Variants of a nanobody designed against an Alicyclobacillus cold-shock domain protein

The starting design is a nanobody (VHH) modelled against the strands and adjoining loops of a cold-shock DNA-binding domain protein from Alicyclobacillus. All structures and binding effects are predicted by computation, not measured.

Target sequence: MQRGVICFVHPNGRQGVLRVRGGWDLPFDAADCAALGHVRPGDHVAFDVMQTPEGPVAYNLIRRR

Starting design: QVQLQESGGGLVQPGGSLRLSCAASGFTFSDLADSWVRQAPGEGREWVSIIFTEQGSTYYADSVKGRFTIARDNVKNTLYLLMDSLKSDDTAVYYCAKQVLSGGGWVKLYWGQGTQVTVSS

Predicted structure:
Amino acid sequence: MQRGVICFVHPNGRQGVLRVRGGWDLPFDAADCAALGHVRPGDHVAFDVMQTPEGPVAYNLIRRR
Amino acid sequence: QVQLQESGGGLVQPGGSLRLSCAASGFTFSDLADSWVRQAPGEGREWVSIIFTEQGSTYYADSVKGRFTIARDNVKNTLYLLMDSLKSDDTAVYYCAKQVLSGGGWVKLYWGQGTQVTVSS
Repeated sequence: MQRGVICFVHPNGRQGVLRVRGGWDLPFDAADCAALGHVRPGDHVAFDVMQTPEGPVAYNLIRRR
Repeated sequence: QVQLQESGGGLVQPGGSLRLSCAASGFTFSDLADSWVRQAPGEGREWVSIIFTEQGSTYYADSVKGRFTIARDNVKNTLYLLMDSLKSDDTAVYYCAKQVLSGGGWVKLYWGQGTQVTVSS
């Protein structure tokens, strides 16, 4: 798993953007992660990356700390 | 494909105002959010303001609250950032970003080319 920091979470609670170590920003999709319901900007997360036809997406997010 | 082009940057004195524009072209099915992101020299990127398409709600970073306003013109497909009471710390390249759901059901993040804002006396 990789590590990153939440930049924002959409009001639907499932999608948003995080920053990966090294400074680039990556969209995430947490549709399958019901335990993620209270992440906020600045929260530290671990995640996997899926390559999609539209580019890389973070998934399987786990909140750390 | 979506293309984003920022404009409206420039040199301004402290306390001044600017309006940035981001024209979107191309086609998307489901927009999630439109955003302004800035990067000052030697700094990381900061997500400055976001407007969420479905809810219409907005977010502002603490560093710009009360001074910046995000707005979207759906007829012109143009995103704006109204910047008032500019400070030297606001000097940065400003990018617009668009997050969408693609036709394949995955999120995609598009970026503009950036426009320079310089606040100096």

Numbering is sequential along each chain and follows no antibody scheme. The binder's CDR2 residues I50 and F52 lie against target F8, with F52 extending to H10 and P11. Framework W47 covers target C7, F8, V17 and D25, while R45 forms a salt bridge with D25. CDR1 meets target H10 and Q15 through L32, and CDR3 spans from target Q15 and P27 to the loop carrying E54. Each mutant is compared with the parent sequence, meaning the best design up to that point. All edits are in the binder.

(1) Given S102T+W106I+L109I, predicted binding drops. In the parent sequence, S102 meets target E54, W106 rests on M50 and T52, and L109 on V17 and P27. The replacements all branch close to the backbone and may fit these surfaces poorly, but the mutant has no reliable pose and the effects cannot be separated.

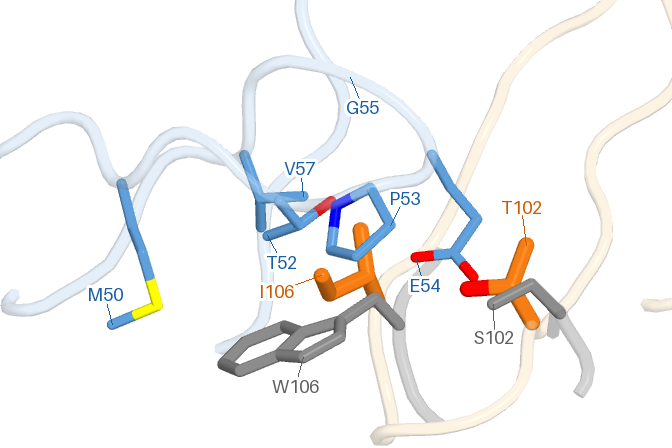
W106I+S102T is overlaid on the parent pose near target M50, T52 and E54, with old side chains gray, new ones orange and target residues blue. Throughout, dashed lines are the polar contacts of just the one model drawn; the description keeps to bonds found in a majority of the models.

(2) For the F52R+S57D mutant, the computed strength of binding shrinks sharply. F52 lies against target F8, H10 and P11, whereas S57 only grazes P11. No dependable pose emerges, but replacing an aromatic ring with a charged chain plausibly spoils packing against these rings.

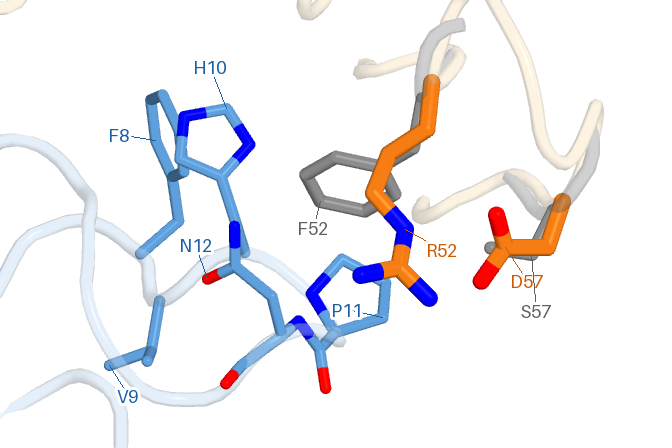
F52R+S57D is overlaid on the parent pose beside target F8, H10 and P11.

(3) Introduced into the binder, F52V+S102D compromises predicted affinity. Valine may be too short to cover target F8, H10 and P11, and aspartate brings a negative charge to a position touching target E54. Either could contribute, and the mutant's placement is uncertain.

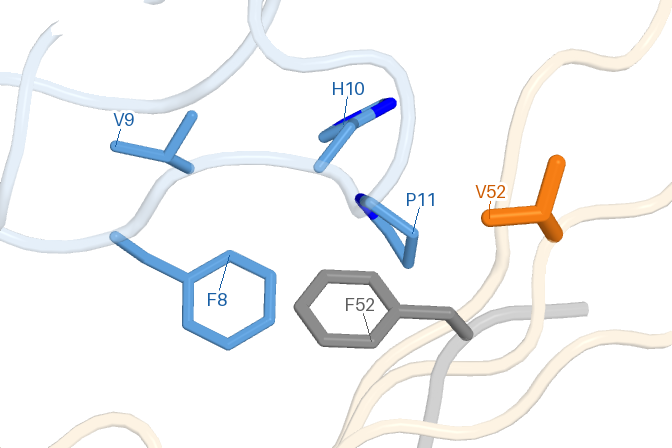
F52V is shown with target F8, V9, H10 and P11.

(4) With W106T alone, modelled binding falls. The broad tryptophan ring rests on target M50 and T52, a surface that the much smaller threonine probably cannot cover, although the new contacts are unresolved.

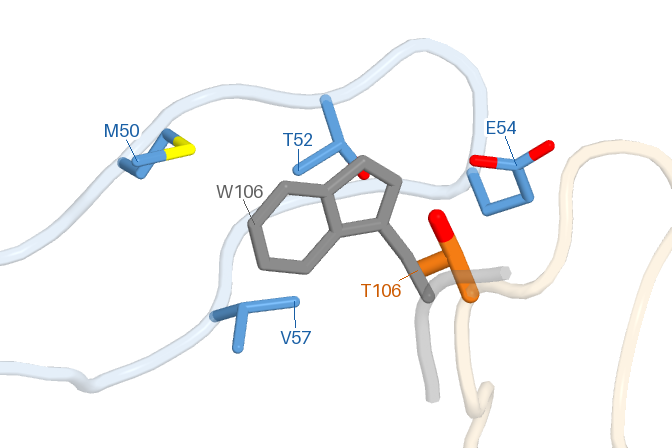
W106T is overlaid on the parent pose near target M50, T52 and E54.

(5) For the I50L mutant, the expected strength of binding shrinks greatly. I50 sits against target F8. Leucine has the same size and a similar nonpolar character, so the loss suggests that branching geometry matters here. No trustworthy pose is available to confirm this.

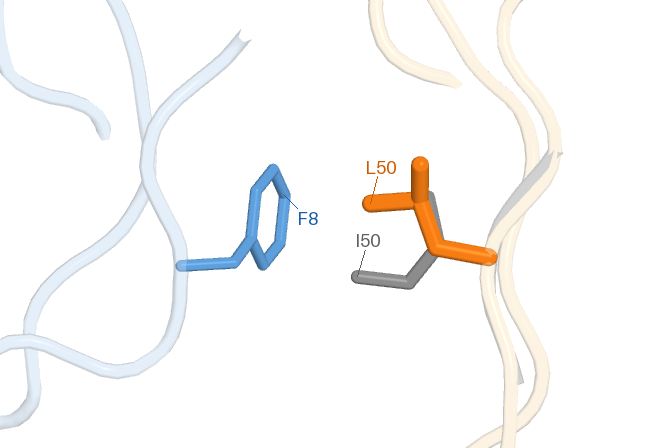
I50L is overlaid on the parent pose beside target F8.

(6) Y59M+V107L gives an improved predicted affinity. Y59 has no consistent target contact, whereas M59 reaches target F8 and P41. L107 keeps valine's contacts with target Q15, P27 and V57 and adds D29. Elsewhere, binder F52 gains target V9 and binder L109 loses P27. Better nonpolar packing at either edited position could explain the gain. This mutant becomes the parent sequence.

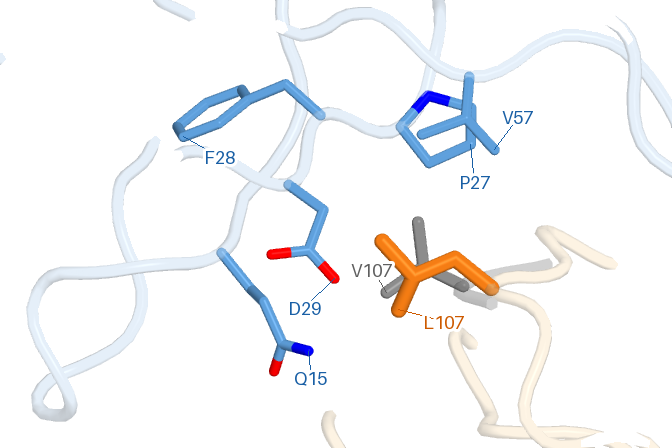
V107L is shown with target Q15, P27, D29 and V57.

(7) Given I50Q+F52N, predicted binding drops steeply. Both original residues touch target F8, and F52 also covers V9, H10 and P11. Polar amides probably suit this largely nonpolar patch poorly, though the mutant cannot be placed with confidence.

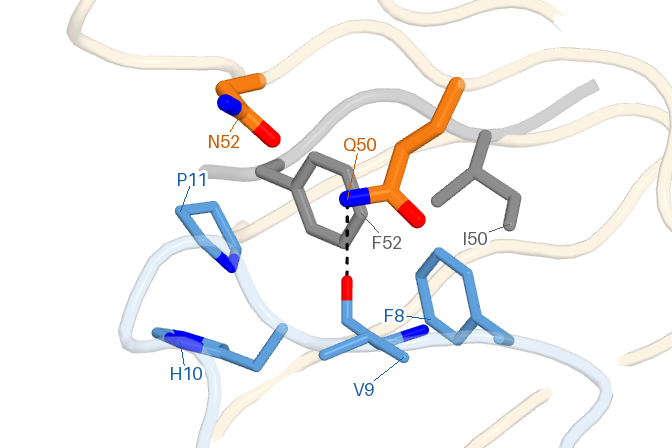
I50Q+F52N is shown with target F8, V9, H10 and P11.

(8) For the L32Y mutant, the computed strength of binding shrinks greatly. L32 only brushes target H10 and Q15, so lost contacts hardly explain the result. The bulky tyrosine may crowd the interface or disturb CDR1, but there is no reliable pose to check.

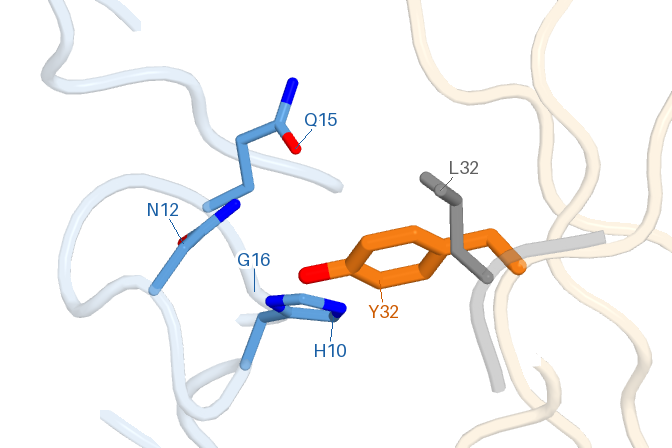
L32Y is shown with target H10, N12 and Q15.

(9) Introduced together, F52N+Q55D+K108R severely compromises predicted affinity. In the parent sequence, F52 covers target F8 through P11, Q55 touches P11, and K108 hydrogen-bonds to the E54 backbone. The new contacts are uncertain. F52N, shared with mutant 7, is a likely contributor but is not isolated.

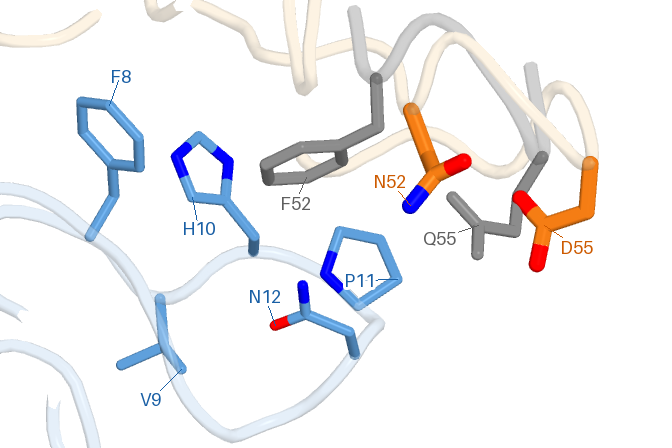
F52N+Q55D is shown with target F8, H10, P11 and N12.

(10) With L32F+L101T, modelled binding falls. L32 lightly touches target H10 and Q15, and L101 has no persistent contact. The mutant's pose is unsettled. Another loss with a ring at position 32 suggests limited room there, although L101T could also affect the shape of CDR3.

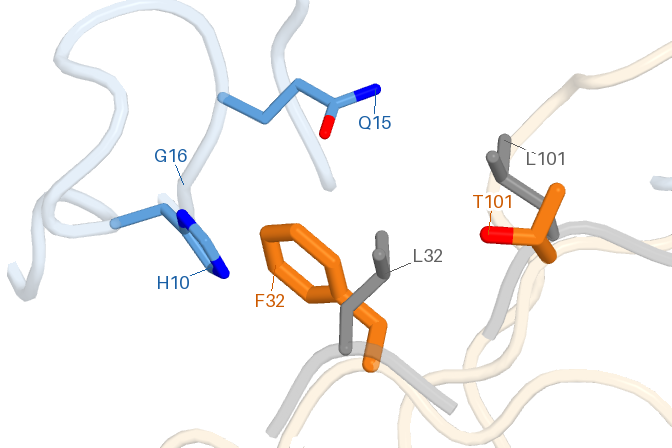
L32F+L101T is shown with target H10, Q15 and G16.

(11) For the F52Y+K108N mutant, the expected strength of binding shrinks sharply. Tyrosine adds a hydroxyl to the ring lying on target F8 through P11, while asparagine shortens and neutralizes the side chain beside target E54. Either change could be costly, and no dependable pose distinguishes them.

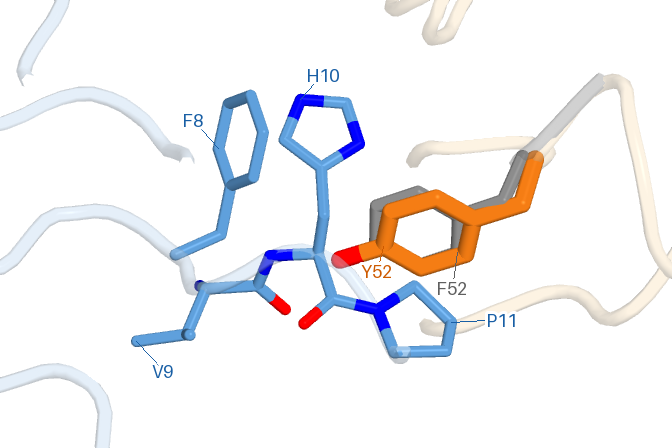
F52Y is overlaid on the parent pose near target F8, H10 and P11.

(12) Q99L+W106T+K108R gives an improved predicted affinity. Position 99 trades hydrogen bonds to target H10 and the G16 backbone for packing against F8, G16 and V17. R108 forms a salt bridge with target E54 in place of a hydrogen bond to its backbone. T106 keeps target T52 and E54 but loses M50 and P53. Binder L32 gains a backbone hydrogen bond to target H10, A33 meets F8 and L109 meets D25, while L107 leaves V57. Given mutant 4, Q99L, K108R or both probably outweigh a cost from W106T. All three edits enter the parent sequence.

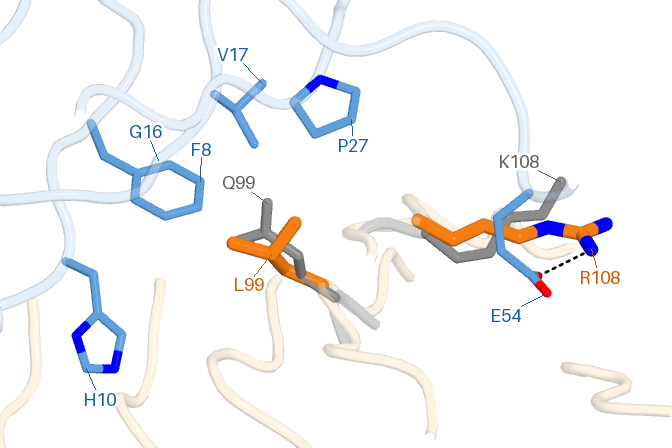
Q99L+K108R is shown with target F8, G16, V17 and E54.

(13) Given L32V, predicted binding drops. V32 touches target H10 but lacks the backbone hydrogen bond that L32 makes to it. Binder M59 also loses target P41, while R108 gains a hydrogen bond to the E54 backbone. Valine's branching may hold the CDR1 backbone less favorably.

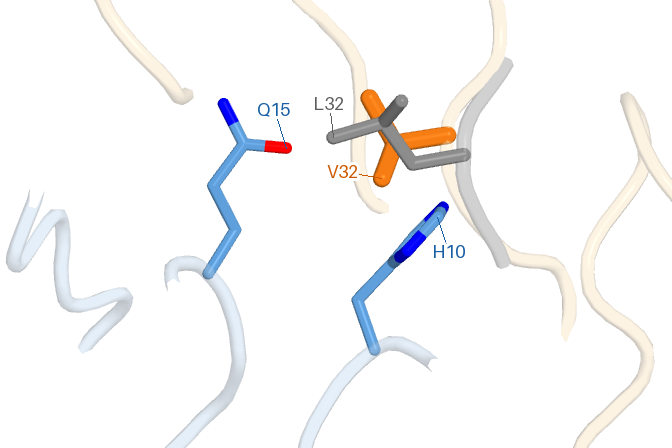
L32V is shown with target H10 and Q15.

(14) For the T106W mutant, the computed strength of binding grows. The restored tryptophan keeps target T52 and E54 and recovers M50 and P53. Binder L107 regains target V57, although M59 loses P41. Together with mutant 4, this suggests that a broad ring suits this target loop. The edit is carried into the parent sequence.

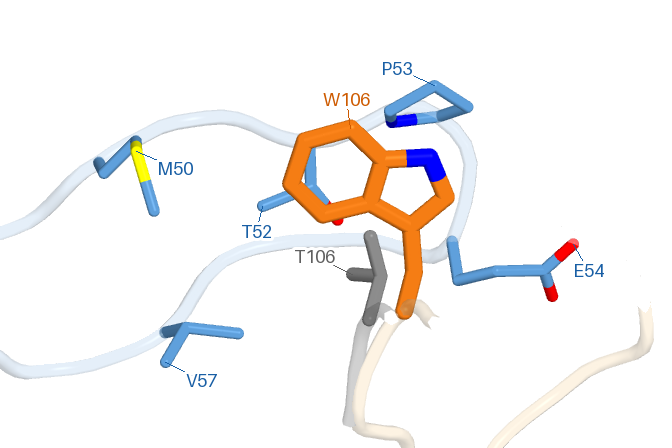
T106W is shown with target M50, T52, P53 and E54.

(15) Introduced into the binder, L107G severely compromises predicted affinity. Leucine lies against target Q15, P27 and V57, whereas glycine only skims the latter two. The binder shifts, W106 loses target P53 and E54, and the R108 salt bridge breaks. L107 therefore appears to brace its CDR3 neighbors as well as filling space.

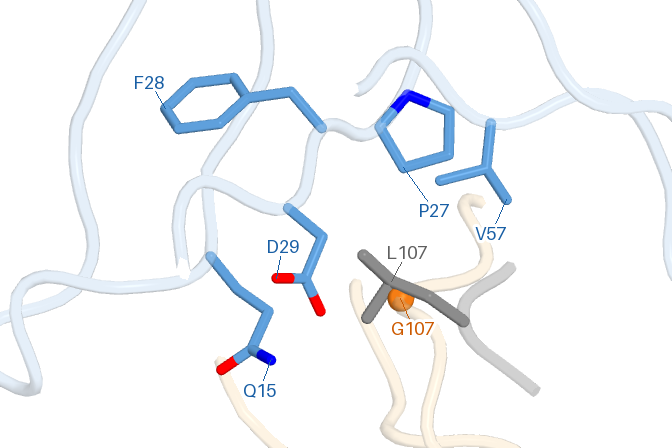
L107G is shown with target Q15, P27 and V57.

(16) With Q55T, modelled binding stays about level. The shorter threonine makes only marginal contact with target P11, which glutamine rests against, suggesting that this contact contributes little. The parent sequence keeps Q55.

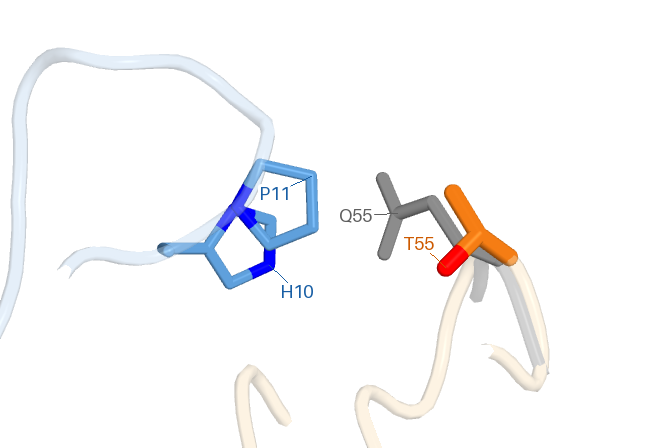
Q55T is shown with target H10 and P11.

(17) For the F52I+W106T mutant, the expected strength of binding shrinks greatly. I52 retains target H10 and P11 but loses F8, and T106 again gives up M50 and P53. The loss exceeds the effect of exchanging tryptophan and threonine alone, so the missing aromatic contact with F8 probably adds to it.

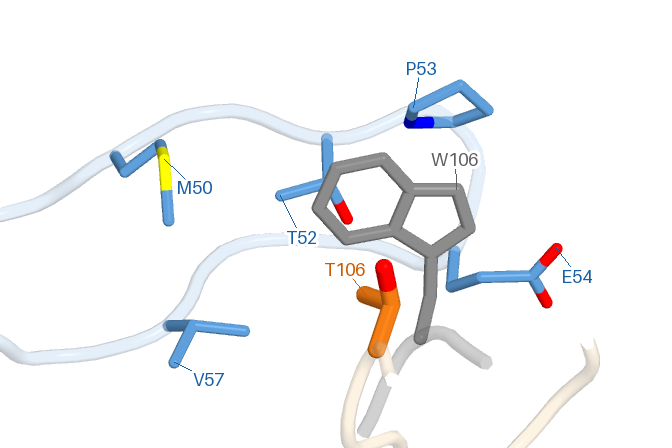
W106T is shown with target M50, T52, P53 and E54.

(18) F52L+L99V gives a severely compromised predicted affinity. F52 covers target F8, H10 and P11, and L99 meets F8, G16 and V17. Both replacements are nonpolar but smaller and may leave gaps around F8, though the mutant cannot be positioned reliably.

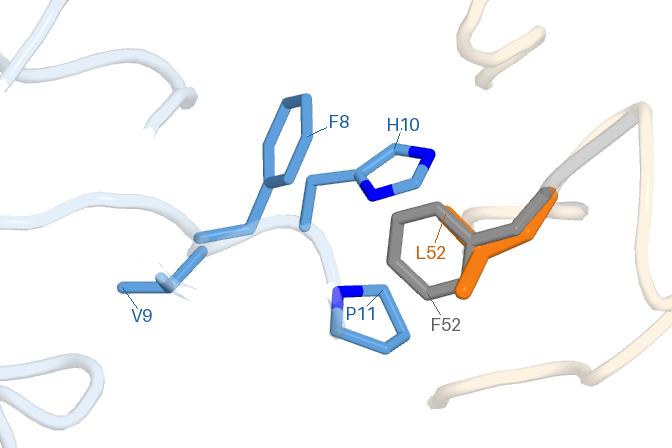
F52L is shown with target F8, V9, H10 and P11.

The best design overall is mutant 14, which differs from the start by Y59M+Q99L+V107L+K108R. It is predicted to bind far better than the starting design, and its interface is modelled with confidence.

Final design: QVQLQESGGGLVQPGGSLRLSCAASGFTFSDLADSWVRQAPGEGREWVSIIFTEQGSTMYADSVKGRFTIARDNVKNTLYLLMDSLKSDDTAVYYCAKLVLSGGGWLRLYWGQGTQVTVSS

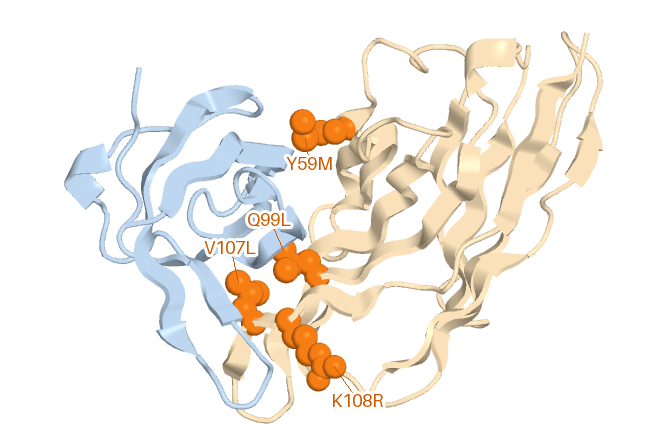
The final complex is shown with the target pale blue, the binder pale orange and side chains that differ from the start as orange spheres.

Against this target, the predictions favor closely fitted nonpolar side chains around F8 and V17: isoleucine at binder position 50, phenylalanine at 52 and probably leucine at 99. Every mutant replacing F52 fares worse, although each carries another edit too. Framework W47 and R45 engage target D25 in both the starting and final models but are never varied. Beside target H10, leucine is preferred at position 32.

Along CDR3, the predictions favor tryptophan at 106 across target M50 and the T52–E54 loop, a substantial aliphatic residue such as leucine at 107 against Q15, P27 and V57, and probably a long, positively charged residue at 108 beside E54. The four retained edits arrive in pairs, so their individual benefits are unresolved, and M59 has no consistent target contact in the final model. Position 55 tolerates threonine. The predictions disfavor smaller or more polar residues at 52, leucine at 50, aromatic rings or valine at 32, threonine at 106 and glycine at 107.